Q: The target is a bacterial bAvd-like domain-containing protein: MKYPKIERYSLGQMTQAKILELVECVLTASSTPERSRVEILFRASALLDLVKLQIRLGYEVQALNEKYYLTLQTKLQEIGKMLGGWIKTTTKGAR

The starting design is a 65-residue minibinder: NILEALMYLLIIVALGILEAIEEYLEEELEEGEDSEEIEEILEEIKKKRKKFRKKFKKFKKKNLQ

Predicted complex (target, then binder):
Amino acid sequence: MKYPKIERYSLGQMTQAKILELVECVLTASSTPERSRVEILFRASALLDLVKLQIRLGYEVQALNEKYYLTLQTKLQEIGKMLGGWIKTTTKGAR
Amino acid sequence: NILEALMYLLIIVALGILEAIEEYLEEELEEGEDSEEIEEILEEIKKKRKKFRKKFKKFKKKNLQ
Repeated sequence: MKYPKIERYSLGQMTQAKILELVECVLTASSTPERSRVEILFRASALLDLVKLQIRLGYEVQALNEKYYLTLQTKLQEIGKMLGGWIKTTTKGAR
Repeated sequence: NILEALMYLLIIVALGILEAIEEYLEEELEEGEDSEEIEEILEEIKKKRKKFRKKFKKFKKKNLQ
């Protein structure tokens, strides 16, 4: 049985689906009035946290080598900093 | 500005995940196990990578002009 191989691909597909949801949230936030944008940005942040977990799981089950793991986590952290800044700016504007 | 930077990073991550999966599956294919199933999955991944690159190109043109 080759379940680890198929399970690793399935985890990759699930992670891609969450990235697409995150892209949709970012696009929706960009077209949403600032006073209503915070909730969408919080959802985007939650999706990002899930993606970070899925990438860590991929590394732990050896579906990602160390090179890809480190590169992807670095980019995800950069995205997190940008989302956090956007939430901060949006929260200030929403007062 | 922030939308452009976020979309750029998100597309890089999406392409990176697909590339990592593709490299993993290519190594399994060289081991000769379940080659027909793996080849179908690799073809699907290549289609997804092409689709993401096309979307990124389209996004860049629309949002950088």

How does it sit?

A: Its first helix lies along the target's helices. Binder Leu6 and Leu10 meet a nonpolar patch around target Val26 and Ile79, while the second helix reaches target Ile6 and Tyr9. All structures and binding effects here are computed and would need experiments to confirm them.

Q: The first candidate is Ile17Asn. Binder Ile17 touches target Gln16, Ile55 and Leu72. Could the change tighten the hold?

A: Yes, a far tighter hold is predicted. Asn17 hydrogen-bonds to target Gln16 and the Gly12 backbone, and touches Thr15 and Ile19. Its amide probably satisfies polar groups that isoleucine cannot. This becomes the parent sequence, the running best on which candidates are built until one improves on it.

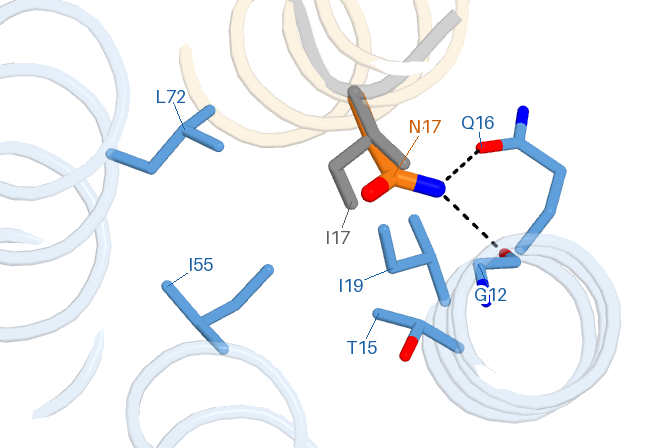
Ile17Asn near target Gly12 and Gln16, with the old side chain gray, the new one orange and target residues blue. These views use one predicted model apiece and draw its polar contacts as dashes; the discussion ignores those that don't recur across predictions.

Q: Val13 contacts target Ile19, Lys75 and Leu76; Tyr24, target Arg8 and Ala63; Ile41, target Tyr9. Would Val13Leu, Tyr24Phe and Ile41Met make binding weaker or stronger?

A: Stronger, by prediction, and all three are kept. Leu13 reaches target Leu72 and Ile79, Phe24 lies against target Lys5, Arg8 and Tyr9, and Met41 adds target Ile6. Fuller nonpolar contact may explain it, though no single change can be credited.

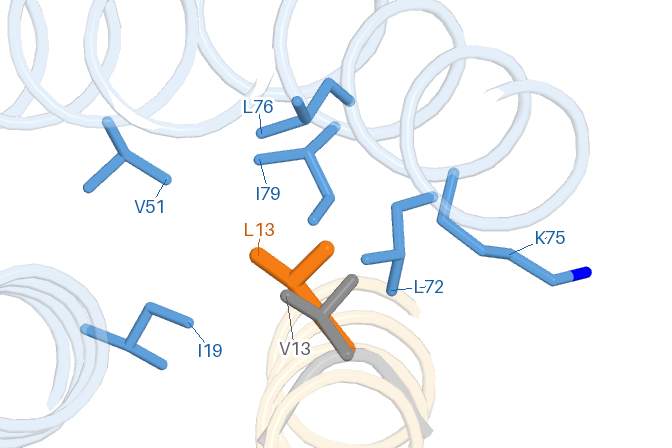
Val13Leu among target Ile19, Leu72, Leu76 and Ile79.

Q: Leu25 touches target Tyr9, Glu33 grazes target Lys5, and Lys55 pairs with target Glu24. Do Leu25Ala, Glu33Thr and Lys55Gln reduce the hold?

A: Yes, the modelled hold is reduced. Ala25 still meets target Tyr9 and Thr33 hydrogen-bonds to target Lys5, but Gln55 loses the salt bridge. That loss or the smaller alanine could be responsible.

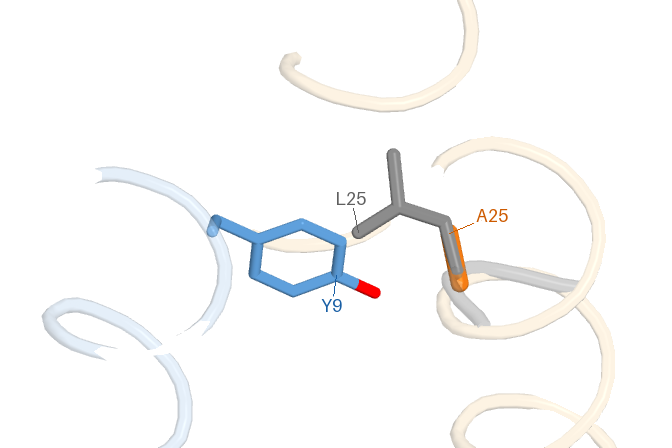
Leu25Ala beside target Tyr9.

Q: Leu9 meets target Glu78, Ile79 and Met82; Leu13, the patch around target Leu76; Ala20, target Tyr68. Which way does affinity move with Leu9Arg, Leu13Phe and Ala20Met?

A: Sharply downward, in the prediction. Arg9 forms a salt bridge with target Glu78, and Phe13 and Met20 reach further, but binder Ala14 loses its backbone hydrogen bond to target Gln16. The added bulk may unseat the helix.

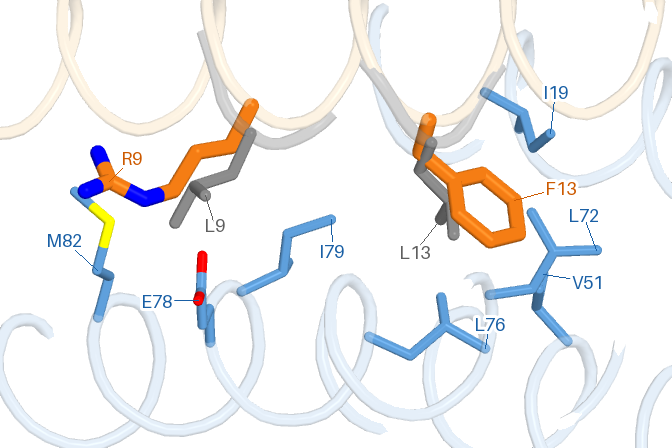
Leu13Phe and Leu9Arg with target Ile19, Val51, Glu78 and Met82.

Q: Could Glu33Phe, in the loop that brushes target Lys5, give a tighter hold?

A: No, the computed hold stays similar. Phe33 finds no lasting partner, suggesting this position contributes little.

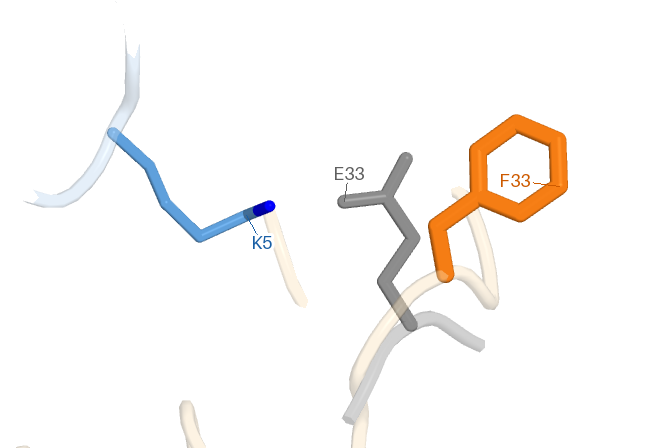
Glu33Phe near target Lys5.

Q: Leu6 touches target Val26, Ile79, Met82 and Trp86; Leu13 also reaches target Ile79; Glu28 meets target Lys5. Would Leu6Ile, Leu13Ala and Glu28Ile bind weaker or stronger?

A: Probably neither; the predictions are roughly equal. Ile6 loses target Ile79, Ala13 only skims target Ile19 and Leu72, and Ile28 keeps target Lys5. The contacts don't explain why those losses are tolerated.

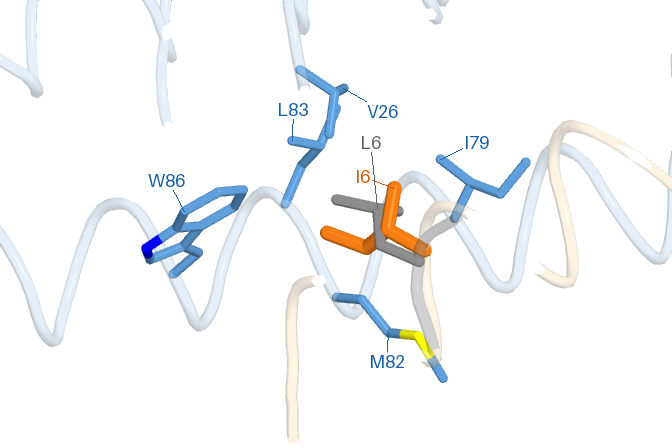
Leu6Ile among target Val26, Ile79, Met82 and Trp86.

Q: Met41 rests against target Ile6 and Tyr9. Does Met41Glu loosen the hold?

A: Yes, it is predicted to. Glu41 gains a hydrogen bond to target Tyr9 but leaves Ile6. The bond apparently fails to repay lost nonpolar contact and the cost of stripping water from a charge.

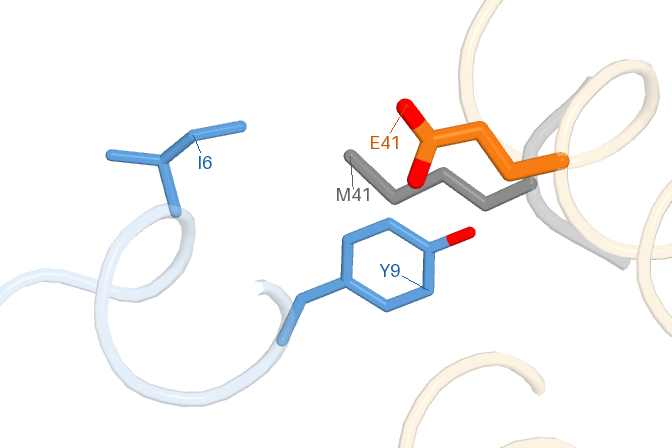
Met41Glu beside target Ile6 and Tyr9.

Q: Where does affinity go with Leu9Met, at the leucine against target Glu78, Ile79 and Met82?

A: Nowhere; the estimate stays put. Met9 keeps those neighbors and adds target Lys75, so the two nonpolar side chains seem interchangeable here.

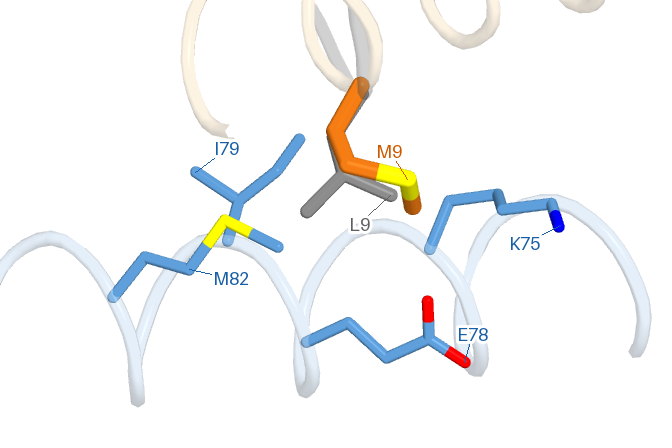
Leu9Met with target Lys75, Glu78, Ile79 and Met82.

Q: Ile21 touches target Tyr9 and Gly12, Phe24 covers target Lys5, Arg8 and Tyr9, and binder Lys51 has no stable partner. Could Ile21Val, Phe24Gln and Lys51Gln tighten the hold?

A: No, a looser hold is expected. Val21 keeps the same neighbors and Gln51 stays free, but Gln24 shifts to target Ala63. Losing the ring's contacts is a plausible cause, though it isn't isolated.

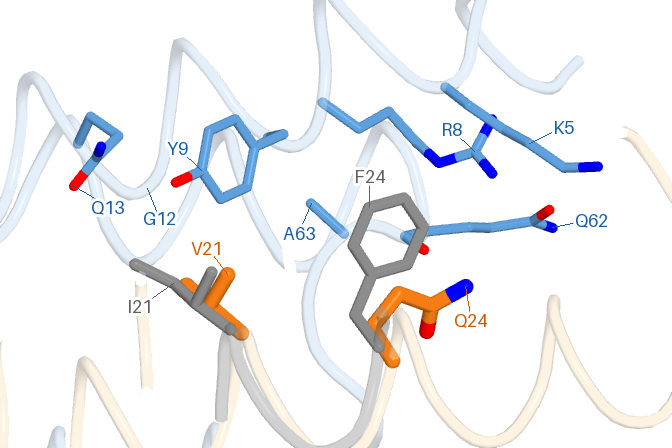
Phe24Gln and Ile21Val near target Arg8, Tyr9, Gly12 and Ala63.

Q: Gly16 skims target Tyr68 and Leu72, and Ile45 touches target Tyr9. Would Gly16Glu with Ile45Thr bind weaker than the parent sequence, or stronger?

A: Most likely stronger, as modelled, and both carry forward. Thr45 hydrogen-bonds to target Gln13, while Glu16 lightly brushes target Tyr68, Thr71, Leu72 and Lys75. The new bond may help, as may a negative charge near that lysine.

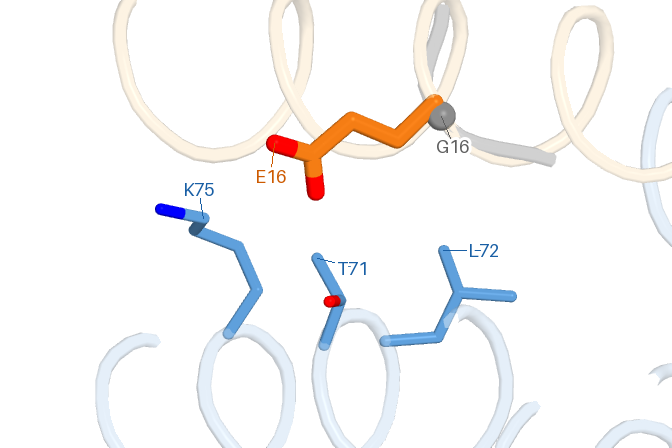
Gly16Glu near target Thr71, Leu72 and Lys75.

Q: Leu6 now contacts target Val26, Ile79 and Trp86. Does Leu6Ile alone reduce the hold?

A: No, the predicted hold is about the same. Ile6 trades target Ile79 for Met82, so this patch seems to accept either branched shape.

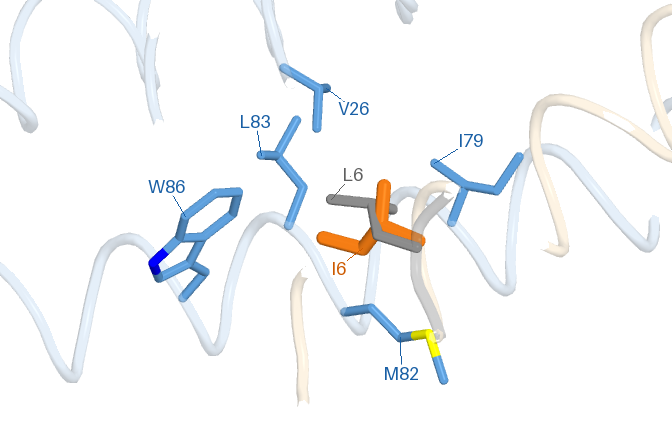
Leu6Ile beside target Val26, Ile79, Met82 and Trp86.

Q: Binder Ala14, Asn17 and Leu18 all engage target Gln16, and Asn17 also bonds to target Gly12. Which direction does affinity take with Ala14Lys, Asn17Lys and Leu18Ala?

A: Steeply downward in the model, and the binder sits differently. Lys14 only grazes target Gln16, Lys17 lands on target Tyr9, and Ala18 loses touch. The vanished hydrogen bonds probably held the helix in register.

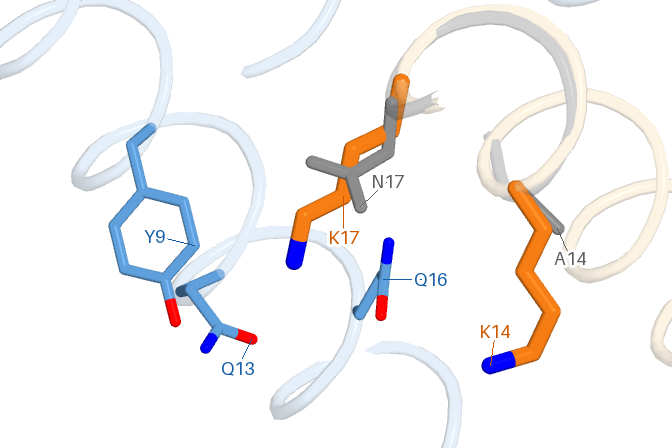
Asn17Lys and Ala14Lys near target Tyr9, Gln13 and Gln16, with the old binder laid onto the new pose.

Q: Leu3 touches target Ser30. Could Leu3Trp firm up the hold?

A: No, it is computed to stay similar. Trp3 adds target Trp86, but a contact near the helix end may be too exposed to matter much.

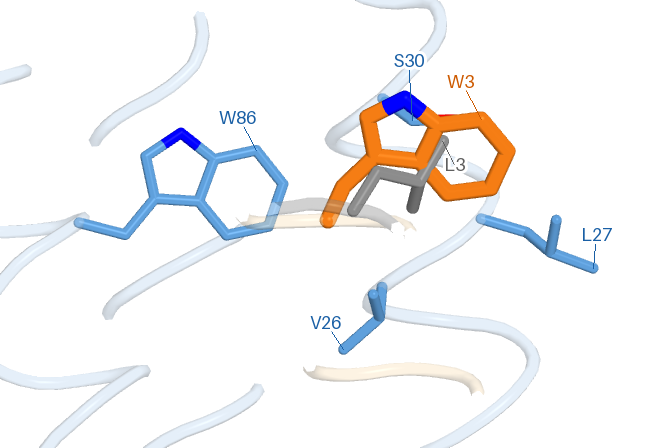
Leu3Trp near target Ser30 and Trp86.

Q: Ile12 leans on target Lys75. Would Ile12Glu bind weaker or stronger?

A: About equally, by prediction. Glu12 keeps the contact and adds a salt bridge to that lysine, whose benefit competing water may cancel.

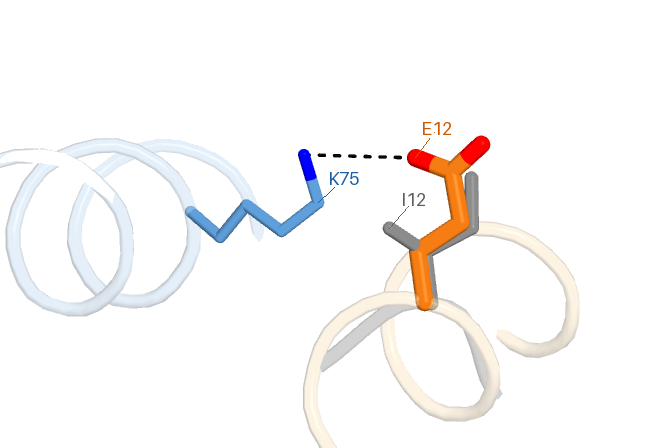
Ile12Glu beside target Lys75.

Q: Leu9 still meets target Glu78, Ile79 and Met82. Does Leu9Met weaken this parent sequence's hold?

A: No, the modelled hold is essentially unaffected. Met9 again adds target Lys75, while binder Leu13 loses it, perhaps an even exchange.

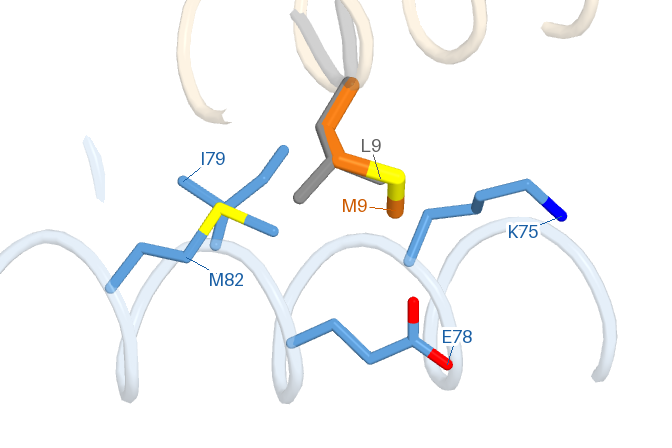
Leu9Met among target Lys75, Glu78, Ile79 and Met82.

Q: Leu13 contacts target Ile19, Leu72, Lys75, Leu76 and Ile79; binder Ile21 contacts target Tyr9, Gly12 and Gln13. How does affinity move with Leu13Glu and Ile21Leu?

A: Downward, as computed. Glu13 loses target Ile79, and binder Leu21 and Thr45 both lose target Gln13. A charge among nonpolar residues is probably costly, though Thr45's broken hydrogen bond may contribute.

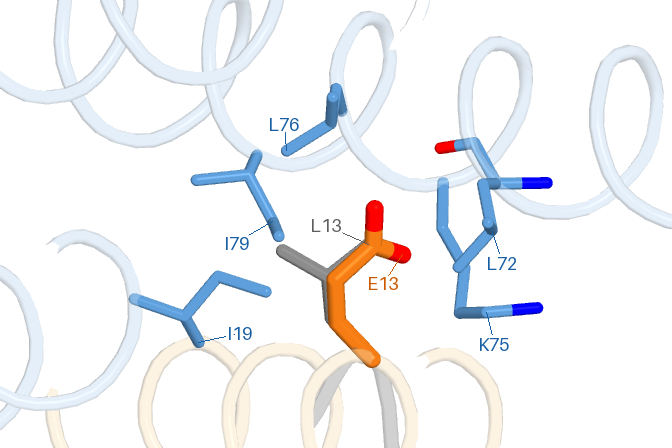
Leu13Glu among target Ile19, Leu72, Leu76 and Ile79.

Q: Leu3 touches target Ser30, Glu28 forms a salt bridge with target Arg8, and Phe52 meets target Leu20. Could Leu3Trp, Glu28Ala and Phe52Leu tighten the hold?

A: Yes, a tighter hold is predicted, and all three are kept. Trp3 adds target Trp86, Ala28 touches target Lys5, and Leu52 grazes target Gln16. Binder Glu33 gains a salt bridge to target Lys5. Leu3Trp alone makes little difference, so the gain presumably needs one or both of the other changes.

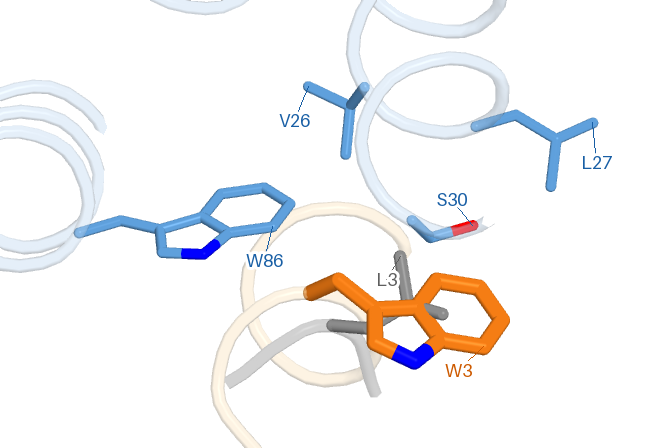
Leu3Trp with target Val26, Leu27, Ser30 and Trp86.

Q: Ala14's backbone bonds to target Gln16, Glu19 touches target Tyr68, and Phe24 covers target Lys5, Arg8 and Tyr9. Would Ala14Tyr, Glu19Leu and Phe24Lys bind weaker or stronger?

A: Far weaker, the prediction says. Tyr14 still bonds to target Gln16 and Leu19 keeps target Tyr68, but Lys24 swings toward target Gln62, Ala63 and Leu64. Losing the ring at 24 may hurt again, and bulk at 14 may disturb neighboring Asn17.

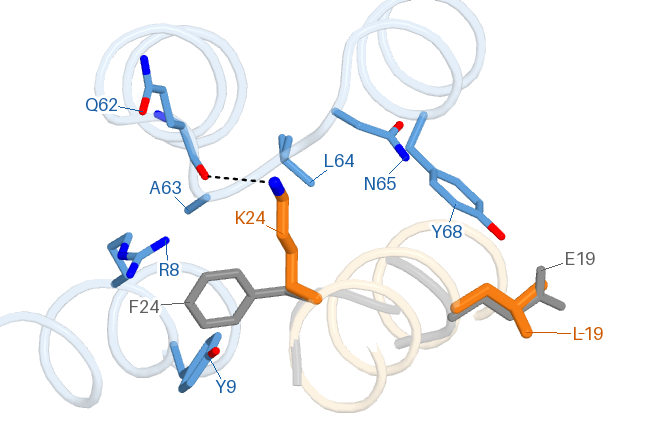
Phe24Lys and Glu19Leu near target Arg8, Tyr9, Gln62 and Tyr68.

Q: Which design comes out best overall?

A: The one with Leu3Trp, Val13Leu, Gly16Glu, Ile17Asn, Tyr24Phe, Glu28Ala, Ile41Met, Ile45Thr and Phe52Leu: NIWEALMYLLIILALENLEAIEEFLEEALEEGEDSEEIEEMLEETKKKRKKLRKKFKKFKKKNLQ

It is predicted to bind far better than the starting design, with a confidently modelled interface.

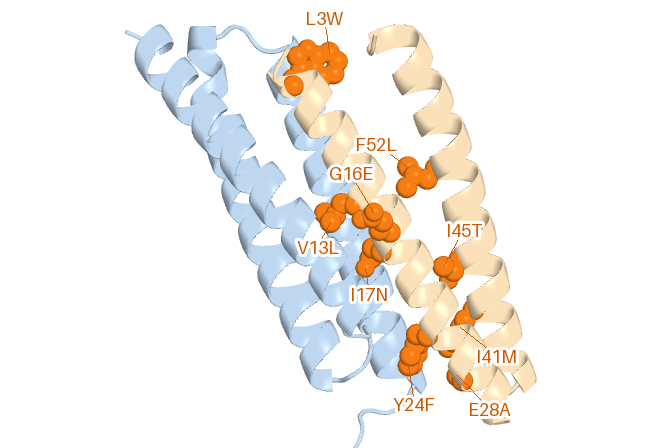
The final complex, with the target pale blue, the binder pale orange and side chains that differ from the start as orange spheres.

Q: What does this target want from a binder?

A: The predictions favor a largely nonpolar helix face with a polar anchor. Binder Asn17, bonding to target Gly12 and Gln16, has the clearest support. Nonpolar side chains at binder positions 6, 9, 10 and 13 cover the region around target Ile79, with some latitude in shape at 6, 9 and 13. Near target Tyr9, the favored designs carry aromatic Phe24 and nonpolar Met41, with Thr45 bonding to target Gln13.

They disfavor glutamate at 41. From combined changes, and so less certainly, they also disfavor lysines at 14 and 17, glutamine or lysine at 24, glutamate at 13, and added bulk across 9, 13 and 20. An extra salt bridge or peripheral contact does not by itself promise better predicted binding.